Scientist: The target is a bacterial SCP2 domain-containing protein: MTAVFPSDEWLKGLEEKLNSDRKYAEIAKDWEGDLVFVIEPEGNLKEQLTFYLDLWHGSCRKVEYKPSLKSYPNPTFILTASYDNITEILSGKMNPMTAMMTSKLKVKGSLGYMMRNVPTVLDFVRVAQEATEEIL

The starting nanobody, numbered sequentially along its chain, is: EVQLVESGGGLVQPGGSLRLSCAASGFTISSYINSWVRQAPGKGLEWIGRIDEGGSTYYNPSLKSLVTISRDNSKNTLYLQMNSLRAEDTATYYCATFMEEPDGWFKAYWGQGTTVTVSS

Structure prediction before any mutation:
Amino acid sequence: MTAVFPSDEWLKGLEEKLNSDRKYAEIAKDWEGDLVFVIEPEGNLKEQLTFYLDLWHGSCRKVEYKPSLKSYPNPTFILTASYDNITEILSGKMNPMTAMMTSKLKVKGSLGYMMRNVPTVLDFVRVAQEATEEIL
Amino acid sequence: EVQLVESGGGLVQPGGSLRLSCAASGFTISSYINSWVRQAPGKGLEWIGRIDEGGSTYYNPSLKSLVTISRDNSKNTLYLQMNSLRAEDTATYYCATFMEEPDGWFKAYWGQGTTVTVSS
Repeated sequence: MTAVFPSDEWLKGLEEKLNSDRKYAEIAKDWEGDLVFVIEPEGNLKEQLTFYLDLWHGSCRKVEYKPSLKSYPNPTFILTASYDNITEILSGKMNPMTAMMTSKLKVKGSLGYMMRNVPTVLDFVRVAQEATEEIL
Repeated sequence: EVQLVESGGGLVQPGGSLRLSCAASGFTISSYINSWVRQAPGKGLEWIGRIDEGGSTYYNPSLKSLVTISRDNSKNTLYLQMNSLRAEDTATYYCATFMEEPDGWFKAYWGQGTTVTVSS
């Protein structure tokens, strides 16, 4: 399923694609860690946007669009970027590793774990790109 | 204080090879994950690859066949070997090391860069 980013429909479509993509399932089979994304307003995004994904052993166990972060007090990773930076990653204009190196995508949590699992990070982004039909 | 100094850049002919060095001081380079990044004139930064603490490497798939990252722990130095160079490999090349800041966020520490020009 593809949808317009950002939206609840987009996030649910991403969950579905992560759970049906055989390449992701194999590449991410050892991944253990949930994610909170915090997207800062910029360009077409006028208010801060957050969303949550529980990624586990090649599957996505839960997503939540605009969650109460009290429900997720200790996420494995917090990922912060401006809207324009996120859209560049989703459109393929910016490599996610480059974004982390330049602090355009900021990470709180074990960056070493992410950097040792670059194939998983890149493949997650590939699936997110494939889930995205249009960017507002 | 953490310092990274790149060297080995210069003018090289198309088809040539070049090895860049990144000398680290103020920390032990093998205790951290290290990366190479480049920036061609007028373009954005492009991540090349990383080497982890145990010496395992992973490369940007678009550059995989062109580069090799290595490390000499006795010299506290990171290397980037580049082969079959073309004009589009003209760029400033940077090494970087990721470290955790006191607030729990990660930051890359960069060298000053060394410039490679591939031209006849």

Colleague: All structures and outcomes here come from comparing predicted interfaces, and none is measured.

Scientist: What does F106E, in the binder's CDR3, do?

Colleague: It makes a poorer predicted binder than the starting design, which remains our template. F106 lies against target G109, S110 and L111, and its backbone hydrogen-bonds to that of target V107. Glutamate still touches S110 and L111 and finds hydrogen bonds to the target backbone at L111 and G112, but it loses G109 and the V107 bond. The new polar contacts apparently cannot replace the ring and the backbone pairing.

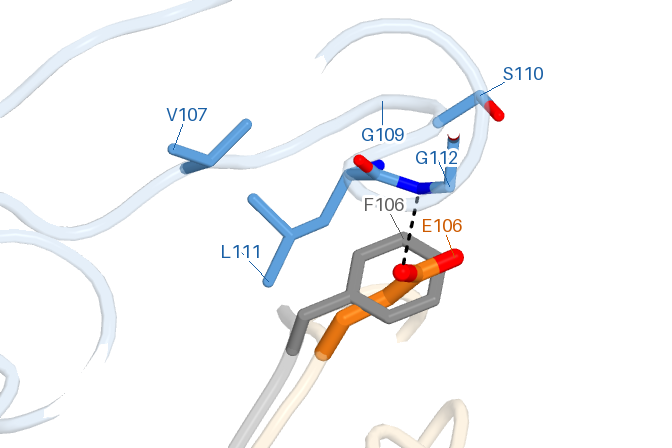
F106E beside target V107, G109, S110, L111 and G112, with the old side chain gray, the new one orange and target residues blue. In every panel, a dashed line is a polar contact in that particular model; the text follows the consensus of the predictions, so the two can differ.

Scientist: And W105P, one position earlier?

Colleague: That variant is far inferior by the score. W105 spreads over target strand residues I78, K106, V107 and K108, whereas the proline variant has no reliably predicted complex. Proline removes the broad ring and also restricts the backbone, and either could be responsible.

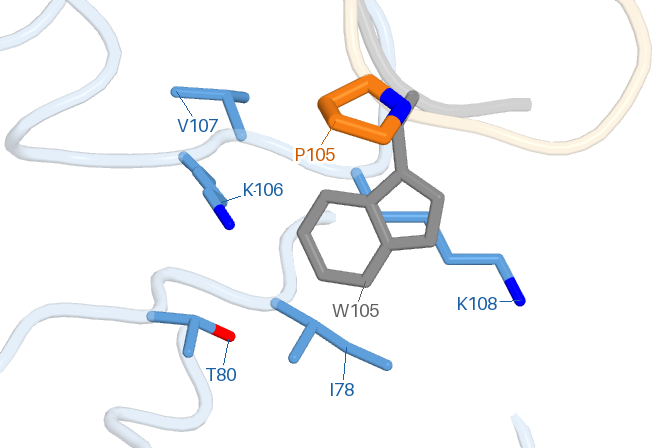
W105P with target I78, T80, K106, V107 and K108.

Scientist: What about a positive charge in CDR3, with F106R?

Colleague: It is a poorer predicted binder. Arginine touches target S110 and L111 but loses G109 and the backbone bond to V107, while binder Y58 parts from target L122. Since both charges fare worse, the likely problem is losing phenylalanine's fit.

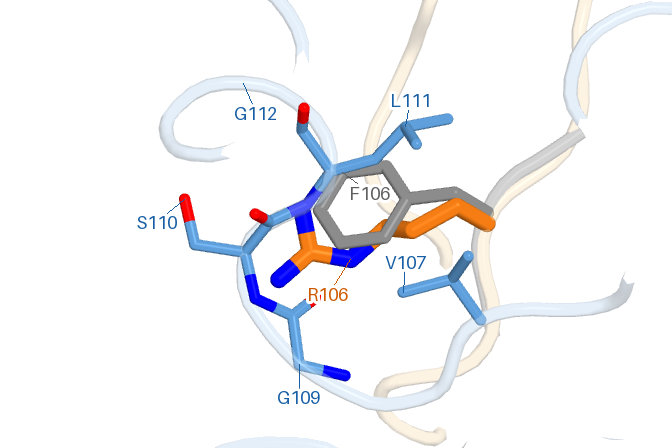
F106R with target V107, G109, S110, L111 and G112.

Scientist: How does G104E fare in the same loop?

Colleague: It is about level with the template and is not kept. Glycine only grazes target V107, K108 and G109, while glutamate rests against K108. An added contact need not bring a predicted gain.

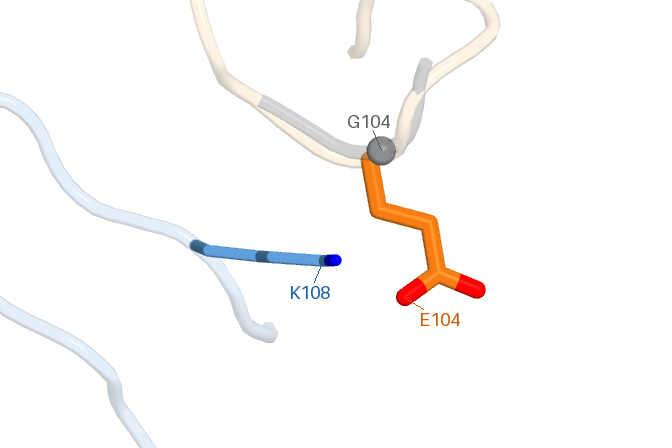
G104E next to target K108.

Scientist: What happens with two CDR3 substitutions, A96G+F106L?

Colleague: The pair is inferior by the score. Binder position 96 hardly reaches target M101 with either residue. L106 keeps the backbone bond to target V107 and touches V107 and L111, but gives up G109 and S110. Elsewhere, binder I33 gains target L111 and binder F98 gains target M100, while binder W47 loses target M101. Leucine may cover this surface less well than a flat ring, though its effect cannot be separated from that of A96G.

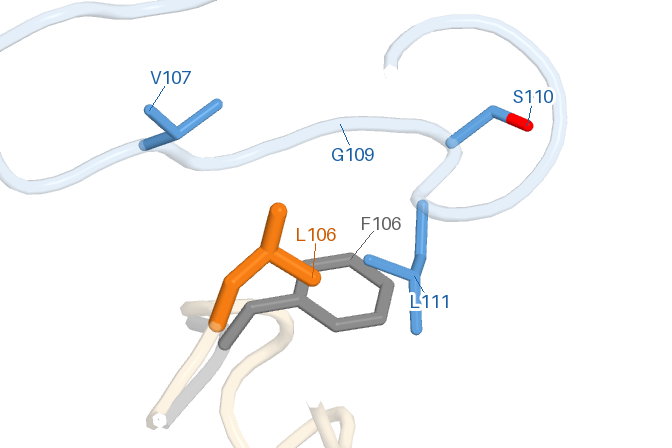
F106L with target V107, G109, S110 and L111.

Scientist: And S35D+G104T, in CDR1 and CDR3?

Colleague: Predicted binding is essentially unchanged, so the template stays. Binder S35 sits against target M101, which aspartate only brushes. T104, like glycine, merely skims the target, here at G109 and L111. Binder R50 gains target V118 but loses its bond to the R116 backbone. Binder F106 gains target M115, while binder I33 loses both G112 and M115. These shifts may roughly cancel.

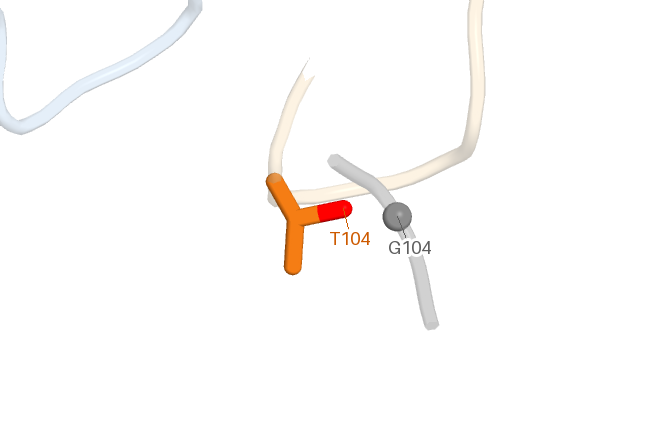
G104T, with the old binder laid onto the new pose and no target residue near enough to draw.

Scientist: What does a larger side chain do near the end of CDR3, with A108L?

Colleague: It gives a much poorer predicted binder. A108 touches target M101, and with leucine the binder cannot be placed with confidence. Binder S35, V37, W47, F98 and W110 also surround that methionine, so I infer that there is little room for extra bulk.

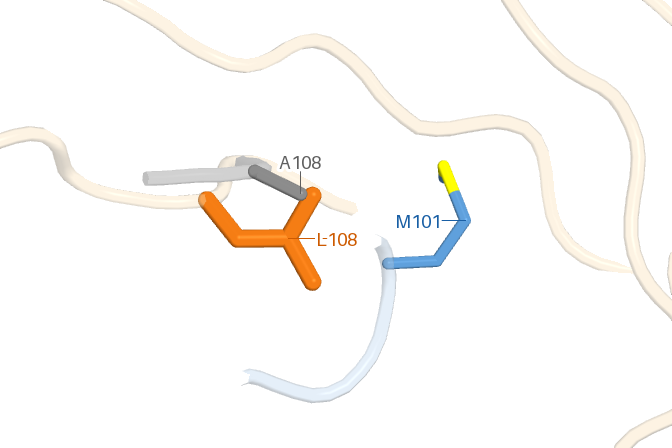
A108L near target M101, with the variant laid onto the template's pose.

Scientist: How about I33V in CDR1?

Colleague: This variant is superior by the score and becomes the template. Isoleucine touches G112 and M115 on a target helix, while valine, one carbon smaller, keeps only M115. Binder F98 gains target M100, and binder F106 gains target M114. Meanwhile binder W47 stops nestling against target T98 and M101, and binder R50 loses its bond to the target R116 backbone. The smaller residue may let CDR3 settle better, but these mixed changes do not clearly explain the gain.

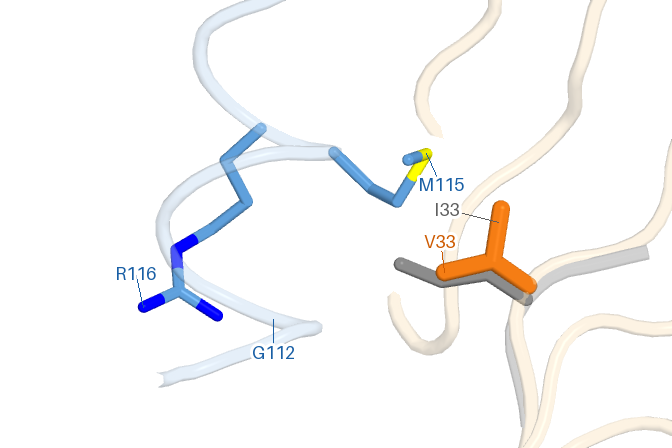
I33V with target G112, M115 and R116.

Scientist: With V33 in place, what does D103G do in CDR3?

Colleague: It makes no appreciable difference to the score and is not carried forward. Aspartate scarcely meets target K108, whereas glycine hydrogen-bonds to it through its own backbone, and binder F106 picks up target M115. The acidic side chain seems dispensable despite the nearby lysine.

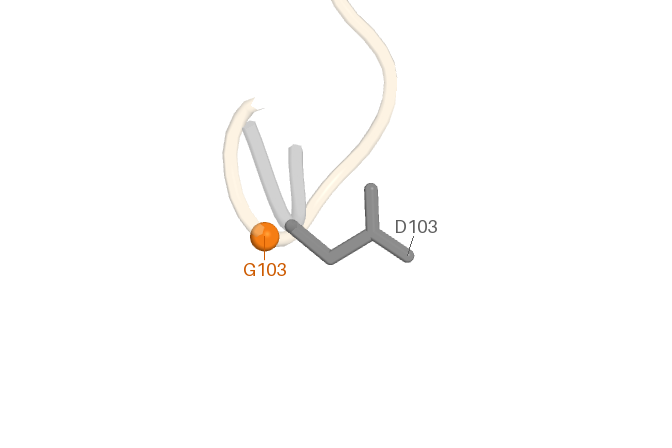
D103G, with no target residue close enough to be drawn.

Scientist: And the similar CDR3 substitution E100G?

Colleague: That one is a poorer predicted binder. E100 leans on target L111 and hydrogen-bonds to its backbone, while glycine leaves only a faint contact. This glutamate probably helps fasten the loop to the start of the target helix.

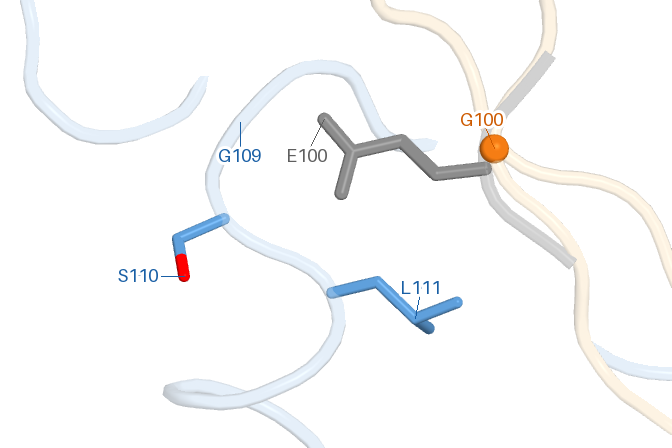
E100G with target G109, S110 and L111.

Scientist: What does F106E do on the V33 template?

Colleague: Here it is far inferior by the score. In this template F106 contacts target V107, G109, S110, L111 and M114, along with its backbone bond to V107. The glutamate variant yields no dependable binding arrangement. The larger penalty may reflect how much more the ring now covers, and it shows that a substitution's cost can depend on the surrounding design.

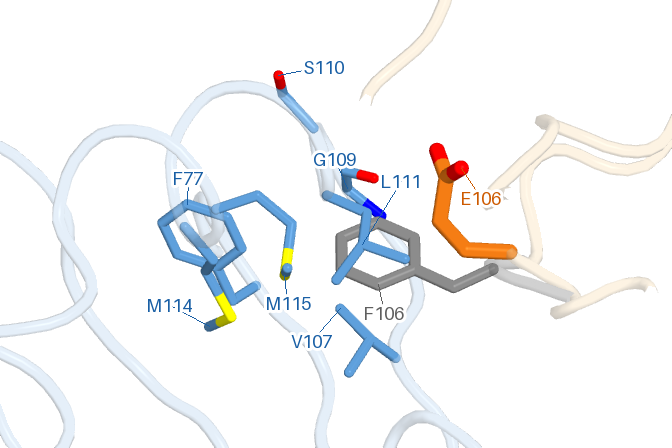
F106E with target F77, V107, G109, S110, L111, M114 and M115.

Scientist: What about E100D, which shortens that CDR3 side chain and keeps its charge?

Colleague: The result is a poorer predicted binder. Aspartate still touches target L111 but lacks the hydrogen bond to its backbone, and binder F106 loses target G109. Both glycine and aspartate forfeit that bond, which suggests that glutamate's reach matters and charge alone is insufficient.

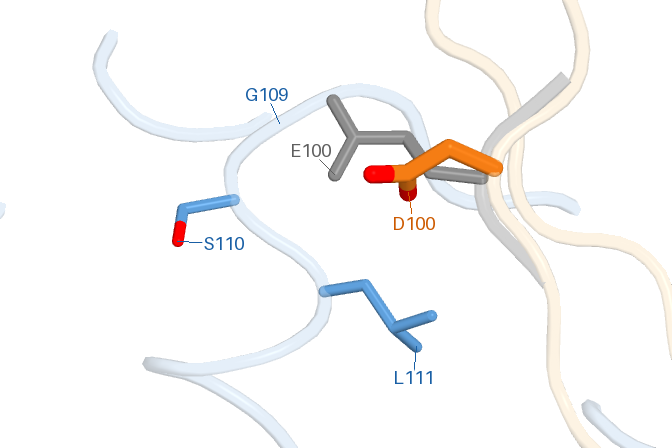
E100D with target G109, S110 and L111.

Scientist: How does R50G+W105Y, in CDR2 and CDR3, compare?

Colleague: It is a better predicted binder, and both substitutions join the template. R50 hydrogen-bonds to the backbone of target M115, whereas glycine has no lasting contact. Y105 keeps tryptophan's contacts with target I78, T80, K106, V107 and K108 and adds a hydrogen bond to T80. Binder D52 gains a salt bridge with target R116, binder V33 reaches target L111, and binder W47 regains target M101. In exchange, binder Y58 loses target V118 and P119, and binder E100 no longer leans on target L111.

Tyrosine offers a ring for the strand surface plus a polar tip, and removing arginine may ease the approach of the target's positive R116. Neither substitution appears alone, so the credit belongs to the pair.

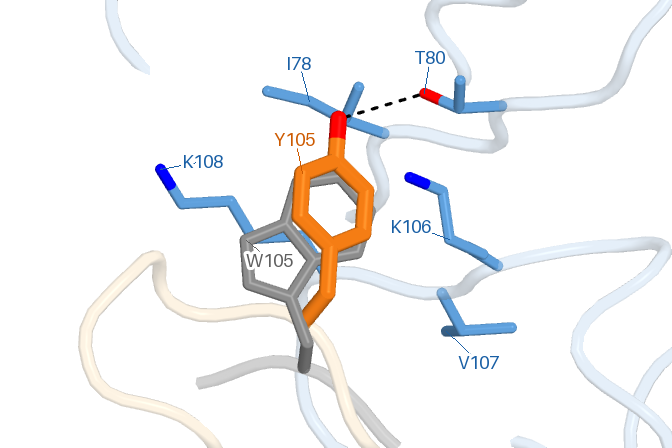
W105Y with target I78, T80, K106, V107 and K108.

Scientist: What about Y58V in CDR2?

Colleague: By the score it is superior, so it too enters the template. Tyrosine at this stage lies against target M115 and R116. Valine keeps M115 and exchanges R116 for V118. A compact nonpolar side chain plausibly fits this methionine and valine patch better than the long ring does.

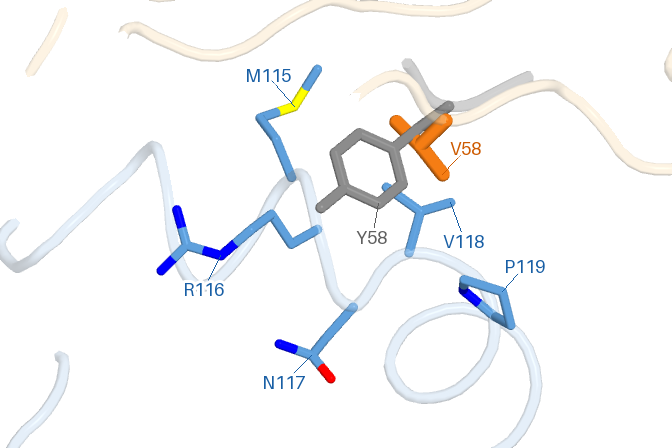
Y58V with target M115, R116, N117, V118 and P119.

Scientist: And F98M+G104D, both in CDR3?

Colleague: Together they make a poorer predicted binder, and neither is kept. F98 touches target M100, M101 and L111, and methionine loses M100. D104 forms a salt bridge with target K108, which glycine only grazes, but binder S56 loses target R116 and binder Y105 loses target I78. The lost packing may outweigh the salt bridge. Other variants at 104 are neutral, which casts suspicion on F98M without isolating it.

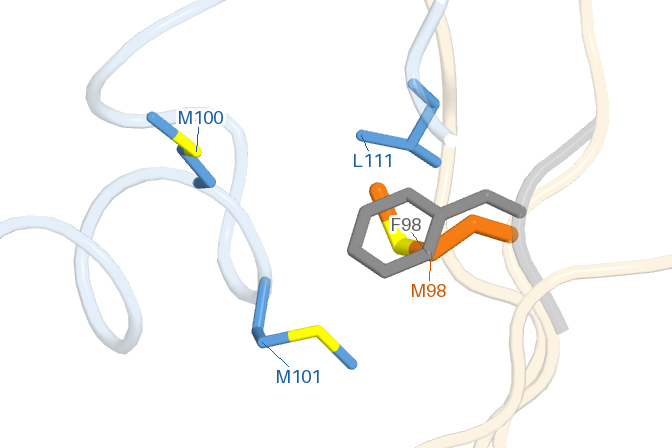
F98M with target M100, M101 and L111.

Scientist: Which design is best overall?

Colleague: The one carrying I33V+R50G+Y58V+W105Y. It is a far better predicted binder than the start, with a confidently modelled interface. Its sequence is: EVQLVESGGGLVQPGGSLRLSCAASGFTISSYVNSWVRQAPGKGLEWIGGIDEGGSTVYNPSLKSLVTISRDNSKNTLYLQMNSLRAEDTATYYCATFMEEPDGYFKAYWGQGTTVTVSS

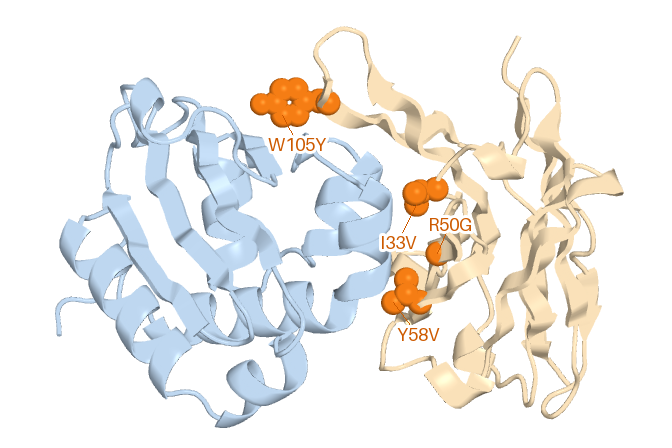
The whole final complex, with the target pale blue, the binder pale orange and side chains that differ from the start as orange spheres.

Scientist: What does this target want from a binder?

Colleague: The predictions favor a close, largely nonpolar fit around its methionine-rich helices. Target M101 is surrounded by binder S35, V37, W47, F98, A108 and W110, so framework residues share the work with the loops. Near target M115, compact valines are favored at binder positions 33 and 58. Binder D52 pairs with target R116 in the designs carrying G50 and Y105 together.

In CDR3, the predictions favor an aromatic ring at 105 over the target strands, where tyrosine can also bond to T80. They favor phenylalanine at 106, against target L111 and paired through its backbone with target V107, and glutamate over aspartate or glycine at 100. Binder positions 103 and 104 look more tolerant, though new contacts with target K108 bring no evident gain. The changes to avoid, by these predictions, are either charge at 106, proline at 105, a shortened side chain at 100 and leucine's bulk at 108.